# An antibody Fv against a DUF5071 protein

The binder, an antibody Fv, covers a largely helical surface of a DUF5071 domain-containing protein from Bacillales, where charged and aromatic side chains lie beside short stretches of loop. All structures here are modeled, so every effect on binding is a prediction rather than a measurement.

Target sequence: MDHLREYLPKDKHDFESVAVLKGLEREKITELIPNLLEWLRDMNWPIAAEIARLLLRYPEEVIPHLWMVLRSGDEIWKYWCLEYLVGELPRIHFLVFKEELERIANQPTRGEELEEVHSAARRVLEFFGTN

Starting Fv: VH: DVQLQESGPSLVKPSQTLSLTCSVTGDSIKRLKLSWIRKFPGNRLEYMGFVGNPENVFYNPSLKSRISITRDTSKNQYYLDLNSVTTEDTATYYCANLQLHYWGQGTLVTVSA VL: DIVLTQSPATLSVTPGNSVSLSCRASQSIANFLHWYQQKSHESPRLLIKYATNLMSGIPSRFSGSGSGTDFTLSINSVETEDFGMYFCQQSDTQPWTFGGGTKLEIK

Predicted structure:
């Protein structure tokens, strides 16, 4: 892990590091997923959209880390991850989140409501059809 | 749900600036990132770019310094400005969310003398 | 820019028959390929995301396959409401690009 940290973006404008990450071996990228997911705390950061697309190359491997986000209490981070990762997953992997998305959509916490996480959850459910 | 609607002039003269508005209504529009796409005569589609906030923009290099995409969060409106237009900019212009899941109905803009 | 080449340009089919539409990318785009339908005087409608993900409300007679450079949209038992234009679009590398389209028309 420590030797892999040199591949992480240095700042919000480091598109060169993101380009290097796109060519990195699967085994190395998967160890970096938790660190890369931190860039989705604010999708207004310039490199965040490219990092989200990079993570979607590894849809199965991001699932455990997306659960960590959903349990984190950071409602803005949850919003961005629902909108730009969960809503873009293959259907079989989306089904892993279906019950929690239904809870957020129908029985949001106060924080989830204030940060519009319930609306993002509803959009994801609508995209996939919920049968 | 989110609804998108394009508006603006249907006719623009060469060398002028084409200015369009995308009006957004619905829930969860606080953090919406918006794309502009155009469809030329002959069915060629071109992705023009997107805006999230002033630091979060992308412009297609083919449009380079001619394009500006901006937003006004107080009005829930997004704007496309395309400078120095020619007849080759005649197209139907669409707004859509960043992921291209939801599209407006489109507005035809003709560039003609 | 990544070029998406769709073939055939026009496909004439009798309702009830099945068809396949091709999209080929100029370089690998993994599964970052999406399919849209556009009927006359309408905006594009998303059918399939990420090569194989069928969107809610899209009939199950539509399916997508492929990865890398070669992608296919299949329509089993074409219905009259299926006639129109079909576009592929890639989201792997900016600028995002669209294919030139396939017109599906009644034979």
């Amino acid at each position: 892990m420590d030797h892999l940290r040199e591949y992480l973006p240095k700042d919000k404008h480091d598109f060169e590091s993101v380009a290097v990450l796109k060519g990195l071996e699967r085994e190395k990228i998967t160890e970096l997923i938790p660190n890369l997911l931190e860039w989705l705390r604010d999708m207004n950061w310039p490199i965040a959209a490219e990092i989200a697309r990079l993570l979607l190359r590894y849809p199965e491997e991001v699932i455990p880390h997306l659960w960590m986000v959903l349990r984190s209490g950071d409602e803005i981070w949850k919003y961005w991850c629902l909108e730009y990762l969960v809503g873009e997953l293959p259907r079989i992997h989306f089904l892993v989140f279906k019950e929690e998305l239904e809870r957020i959509a129908n029985q949001p916490t106060r924080g989830e409501e204030l940060e519009e996480v319930h609306s993002a959850a509803r959009r994801v459910l609508e995209f996939f059809g919920t049968n | 749900d989110v609804q998108l609607q394009e508006s603006g002039p249907s006719l623009v003269k060469p060398s002028q600036t084409l200015s369009l508005t995308c009006s957004v209504t619905g829930d969860s529009i606080k953090r919406l990132k918006l794309s502009w796409i155009r469809k030329f005569p002959g069915n060629r589609l071109e992705y023009m770019g997107f805006v999230g906030n002033p630091e979060n923009v992308f412009y297609n290099p083919s449009l380079k310094s001619r394009i500006s995409i901006t937003r006004d969060t107080s009005k829930n409106q997004y704007y496309l400005d395309l400078n120095s237009v020619t007849t080759e900019d005649t197209a139907t212009y669409y707004c859509a969310n960043l992921q291209l899941h939801y599209w407006g109905q489109g507005t035809l803009v003709t560039v003609s003398a | 820019d990544i070029v998406l080449t769709q073939s055939p340009a026009t496909l004439s089919v009798t309702p009830g028959n099945s068809v396949s539409l091709s999209c080929r990318a100029s370089q690998s785009i993994a599964n970052f390929l999406h399919w849209y339908q556009q009927k006359s005087h309408e905006s594009p409608r998303l059918l399939i995301k990420y090569a194989t993900n069928l969107m809610s409300g899209i009939p199950s007679r539509f399916s997508g396959s492929g990865s890398g450079t070669d992608f296919t949209l299949s329509i089993n038992s074409v219905e009259t409401e299926d006639f129109g234009m079909y576009f592929c679009q890639q989201s792997d590398t900016q600028p995002w690009t669209f294919g030139g389209g396939t017109k599906l028309e009644i034979k």

H: and L: mark the binder's heavy and light chains, each numbered sequentially; unprefixed residues belong to the target. Each mutant is built on and compared with the current lead, initially the starting Fv.

## The arginine pair and the central aromatic surface

The first mutant combines L:F32->E and L:S91->T. The CDR-L1 phenylalanine rests against R53, L56 and R57, while the CDR-L3 serine grazes R53. Due to these replacements, the predicted interaction is reinforced, and both are carried forward. L:E32 forms salt bridges with both arginines, and L:T91 lies against R53, hydrogen-bonding to it through its backbone. Nearby, L:D92 gains a backbone hydrogen bond to K22, while L:Y50 loses its hydrogen bond to E88. Charge complementarity plausibly helps, though neither replacement is tested alone.

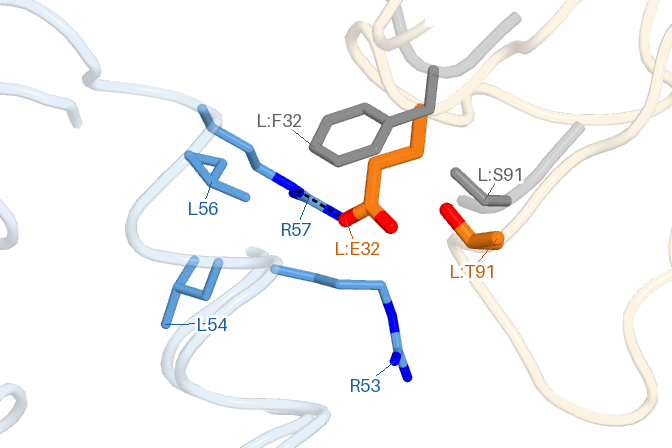
L:F32->E and L:S91->T near R53, L56 and R57, with old side chains gray, new ones orange and target residues blue. Each close-up shows one of several predicted models, with close polar atoms joined by dashes; a bond that most other predictions lack is treated as absent in the text.

H:E55->T removes a CDR-H2 salt bridge to K12, and H:Q99->V replaces a CDR-H3 glutamine that touches Y84 and E88 and hydrogen-bonds to the E83 backbone. The model suggests that the pair leaves affinity far lower than before. No reliable binding geometry emerges, perhaps because threonine lacks the charge and valine the hydrogen-bonding side chain.

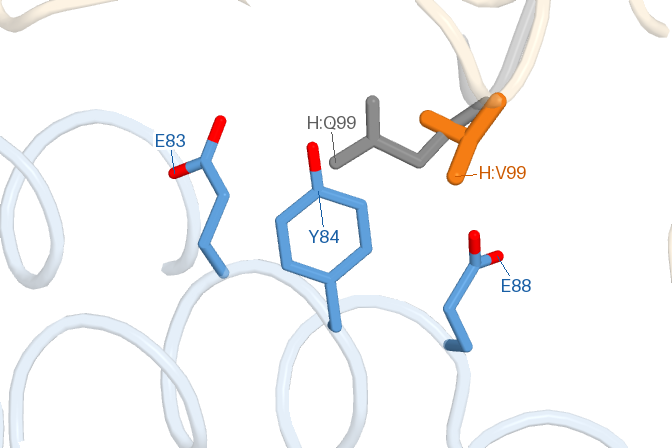
H:Q99->V overlaid on the lead's pose, near E83, Y84 and E88.

H:L98->T alters a CDR-H3 contact with Y84, while L:D92->L replaces the CDR-L3 aspartate linked to K22 and salt-bridged to R57. Checked in silico, this looks like a severe downgrade. The Fv cannot be placed with confidence; losing nonpolar surface at one site and charge at the other may both contribute.

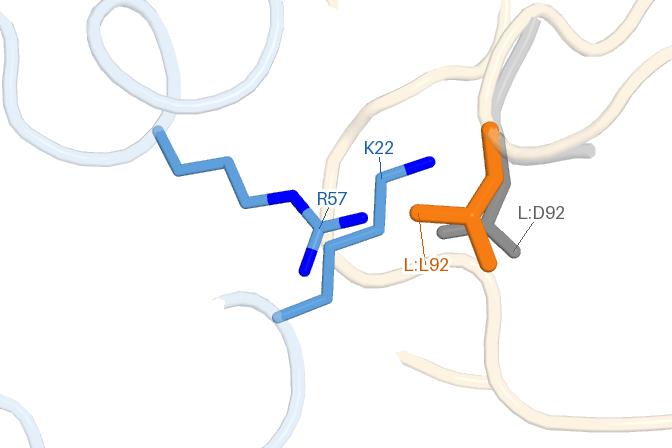
L:D92->L overlaid on the lead's pose, near K22 and R57.

## CDR-L2 and the asparagine loop

H:Y102->M changes a CDR-H3 tyrosine that skims R123. Its companion, L:S56->D, changes a CDR-L2 serine that touches F127 and F128 and hydrogen-bonds to the backbone of F127 and G129. Due to this pair, the modeled interaction is badly undermined. The binding geometry becomes uncertain, possibly because a carboxylate sits poorly among aromatic rings and backbone carbonyls.

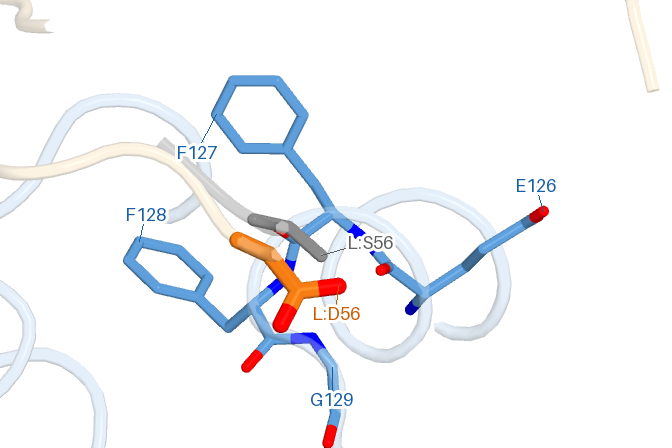
L:S56->D overlaid on the lead's pose, near F127, F128 and G129.

L:Y50->L removes a CDR-L2 ring lying against L56 and E88, and L:T91->Q lengthens a side chain beside R53. The model suggests that affinity ends up much lower. With no dependable structure to inspect, the lost ring and crowding by glutamine both remain possible causes.

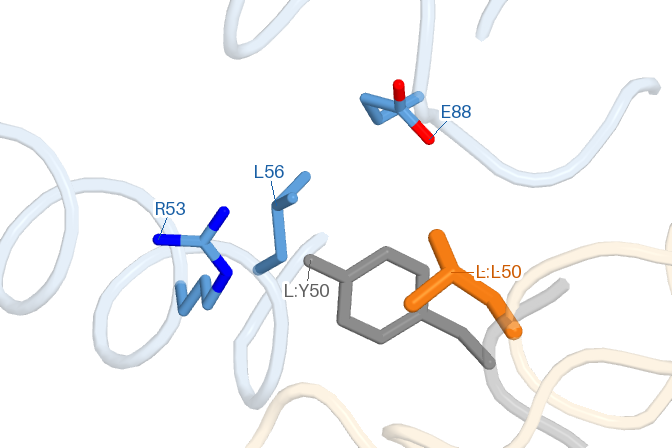
L:Y50->L near R53, L56 and E88.

H:N53->D alters a CDR-H2 contact with loop residue N44, while L:W96->F shrinks a CDR-L3 ring resting on R53. In silico, the mutant looks like an upgrade, and it becomes the current lead. Both contacts persist, H:D53 adds a backbone hydrogen bond to N44, and H:V2 and H:S28 now engage R123. These scattered gains suggest subtly better seating, which cannot be assigned to either replacement.

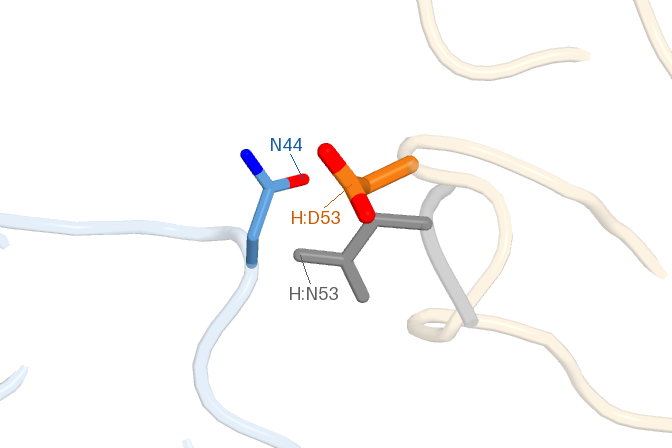
H:N53->D beside N44.

## The terminal phenylalanines and the light-chain loops

L:S56->P replaces the serine now touching F128 and bonded to its backbone, and L:T91->S restores the original residue beside R53. Due to these changes, the computed interaction is strengthened, and both enter the current lead. Proline gives up the hydrogen bond but lies against both F127 and F128, while L:S91 keeps the backbone bond to R53. A rigid, nonpolar ring probably suits this aromatic patch.

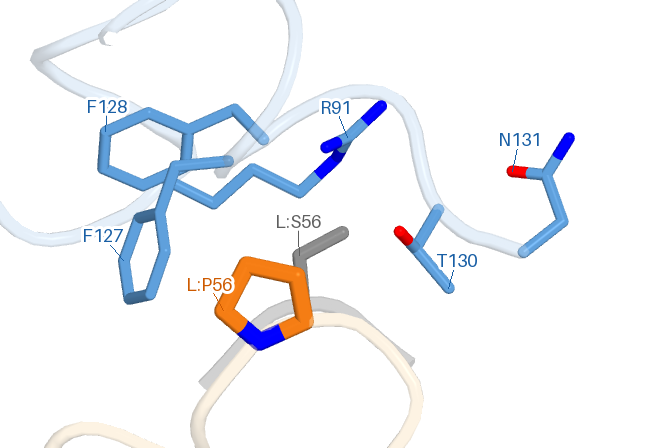
L:S56->P near F127 and F128.

L:Y50->R replaces the ring against L56, and L:Q94->F changes a CDR-L3 glutamine that only brushes R53. The model suggests that affinity falls far below the lead's. The Fv shifts: L:R50 still meets L56, but L:F94 finds no stable partner and L:E32 loses its bridge to R57. Added positive charge near the target's arginines is a likely cause.

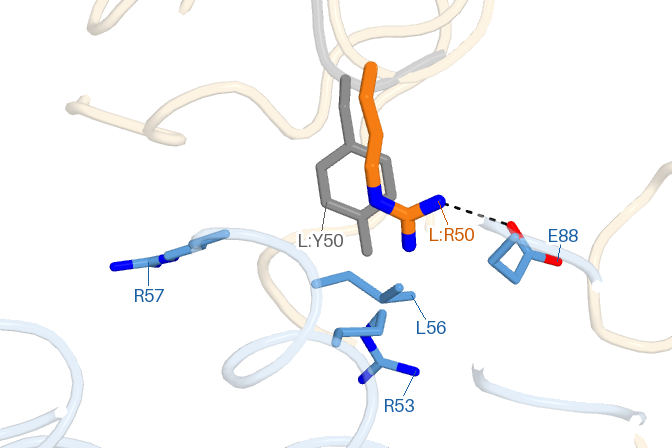
L:Y50->R near R53, L56, R57 and E88.

L:E32->D shortens the acid bridging R53 and R57, while L:P56->S removes the proline against F127 and F128. Checked computationally, this looks like a major downgrade. Aspartate bridges only R57, serine bonds to the F128 backbone but leaves F127, and framework residue L:K49 loses its close fit against E88. Shorter reach and reduced aromatic contact may both matter.

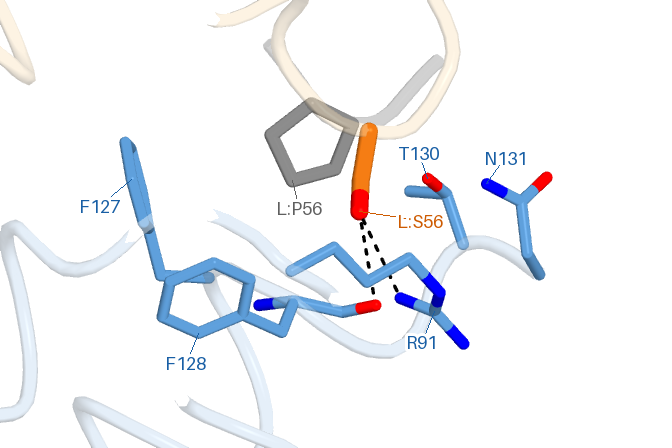
L:P56->S near F127 and F128.

## The surface under CDR-H1

H:K33->L replaces a lysine that touches M43 and Y84 and hydrogen-bonds to N44 and the M43 backbone; H:D53->N restores asparagine beside N44. With both changes, the predicted interaction is essentially undisturbed, and the lead stays. Leucine meets W80, H:N56 takes up a bond to the M43 backbone, and H:N53 keeps the aspartate's contacts. The new contacts seem to offset the losses, and charge at H:53 appears dispensable here.

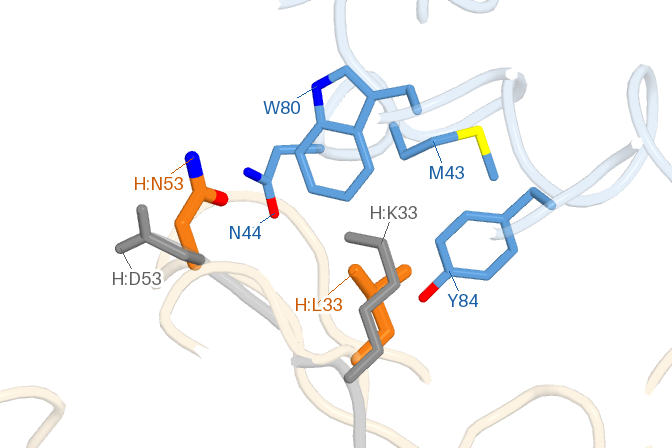
H:K33->L and H:D53->N near M43, N44, W80 and Y84.

H:R31->K replaces an arginine that lies against Y79 and W80 and holds E115 by a salt bridge and a bond to its backbone. L:S91->R enlarges the serine bonded to R53. The model suggests that the pair leaves affinity drastically lower, and it yields no trustworthy complex. Lysine keeps the charge but lacks arginine's flat guanidinium group, while L:R91 could crowd and repel R53.

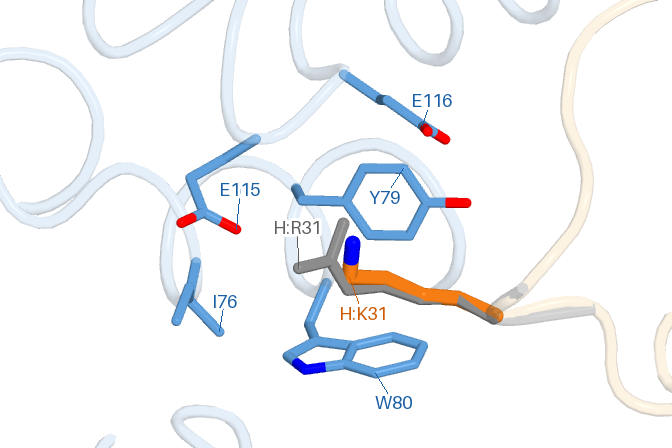
H:R31->K near Y79, W80 and E115.

H:K30->L changes a lysine touching E116, and H:K33->L again removes the lysine at M43, N44 and Y84. In silico, this looks like an even trade, and neither is kept. H:L30 still touches E116, H:L33 meets W80 and Y84, and H:N56 again bonds to the M43 backbone. Nonpolar contact can apparently stand in for these charges.

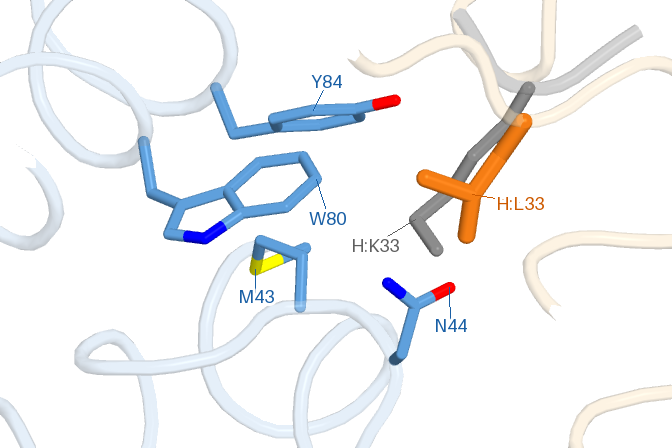
H:K33->L near M43, N44, W80 and Y84.

## CDR-H3 and its light-chain neighbors

H:H101->L replaces a histidine that hydrogen-bonds to E88 and touches F127, while L:S91->P alters the residue whose backbone bonds to R53. Due to these replacements, the modeled interaction is severely undermined. No convincing arrangement is found. Leucine's side chain cannot bond to E88, and proline may distort CDR-L3.

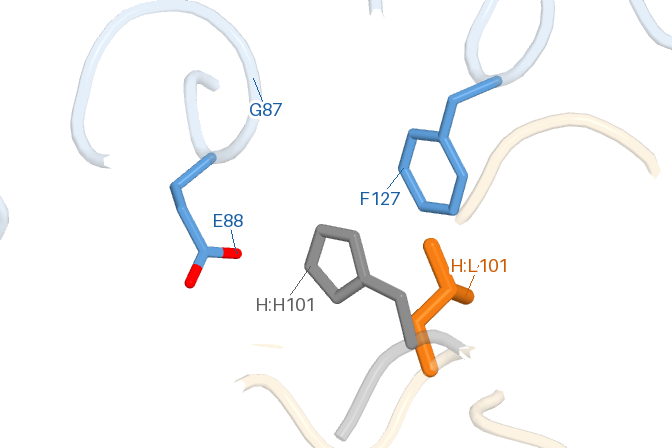
H:H101->L overlaid on the lead's pose, near G87, E88 and F127.

H:L98->F enlarges the residue against Y84, and L:Y50->F strips the hydroxyl from the ring against L56. The model suggests that affinity stays about where it was, so the lead is unchanged. H:F98 additionally reaches A49 and L:F50 reaches R53 and E88, but H:K33 loses contacts with M43 and N44. Gains and losses may cancel, and the hydroxyl seems unnecessary.

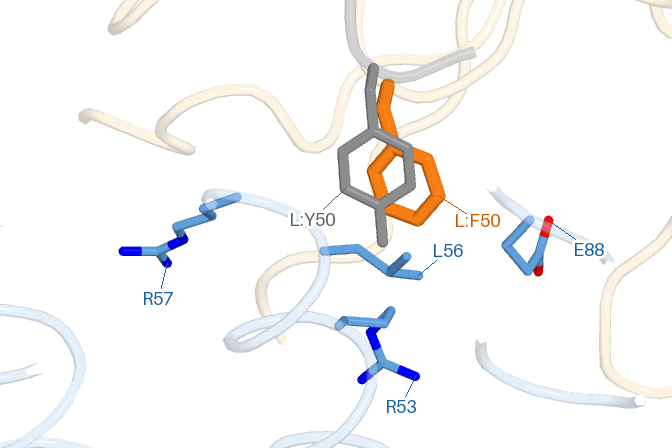
L:Y50->F near R53, L56 and E88.

L:N31->F changes a CDR-L1 asparagine at the fringe of R57, and L:P56->S again removes the proline from F127 and F128. Checked in silico, the mutant looks like a steep downgrade. L:F31 makes no lasting contact, serine again misses F127, and L:K49 again loosens against E88. The recurrence implicates proline's loss, although it is never tested alone.

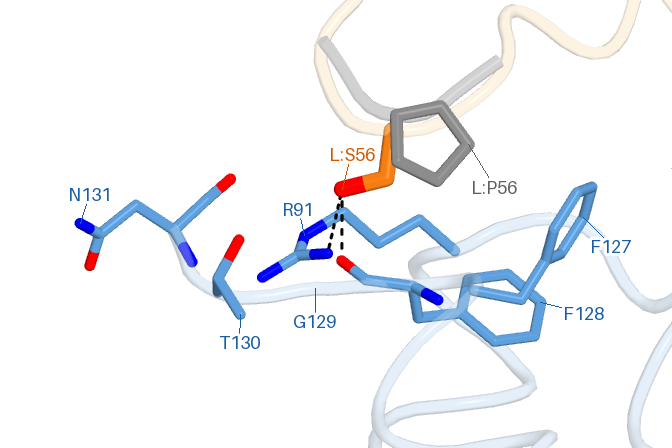
L:P56->S near F127, F128 and G129.

H:H101->R replaces the histidine at E88 and F127, while L:F96->D replaces the ring on R53. With this pair, the computed interaction is about unchanged, and neither is adopted. Arginine retains F127, bridges to E88 and bonds to the G87 backbone. L:D96 bridges to R53, but L:E32 and L:S91 lose their bonds to it, suggesting that R53 merely changes partners.

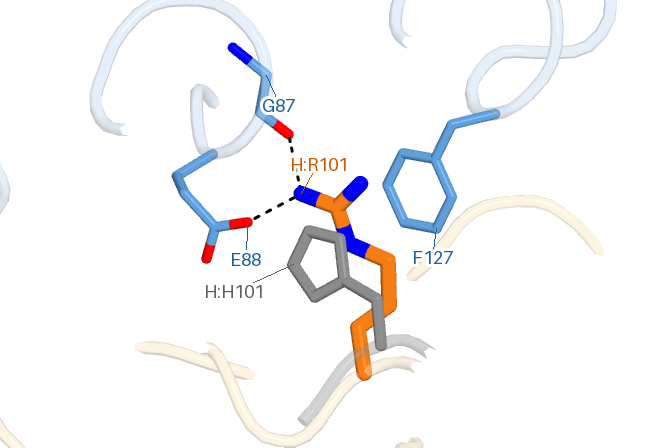
H:H101->R near G87, E88 and F127.

## The whole interface

The best design carries H:N53->D, L:F32->E, L:S56->P and L:W96->F, and is predicted to bind far better than the starting Fv.

Final Fv: VH: DVQLQESGPSLVKPSQTLSLTCSVTGDSIKRLKLSWIRKFPGNRLEYMGFVGDPENVFYNPSLKSRISITRDTSKNQYYLDLNSVTTEDTATYYCANLQLHYWGQGTLVTVSA VL: DIVLTQSPATLSVTPGNSVSLSCRASQSIANELHWYQQKSHESPRLLIKYATNLMPGIPSRFSGSGSGTDFTLSINSVETEDFGMYFCQQSDTQPFTFGGGTKLEIK

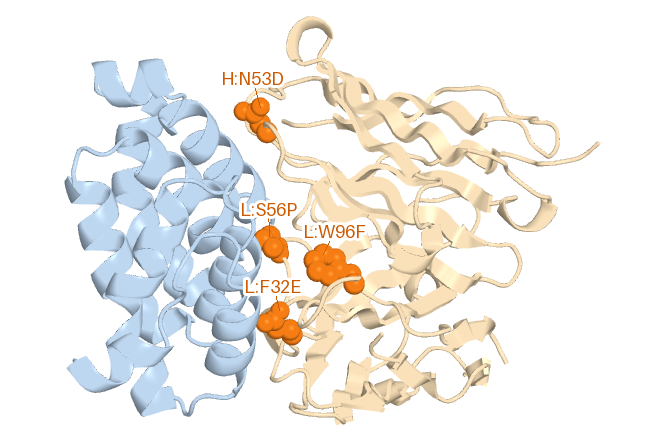
The final complex, with the target pale blue, the binder pale orange and side chains that differ from the start as orange spheres.

Because replacements come in pairs, preferences at single positions remain inferences. On the light chain, the predictions favor a glutamate at L:32 spanning R53 and R57, an acid at L:92, and proline at L:56 against F127 and F128. They also favor an aromatic ring at L:50 and a small serine or threonine at L:91.

On the heavy chain, they favor arginine at H:31 against Y79, W80 and E115, a hydrophobic H:98 on Y84, glutamine at H:99, and a hydrogen-bond donor for E88 at H:101. H:30, H:33, H:53 and L:96 appear more permissive.

The predictions argue against new positive charge near the arginine pair, a long side chain or proline at L:91, an acid at L:56, and purely aliphatic substitutes for the polar residues at H:99, H:101 and L:92.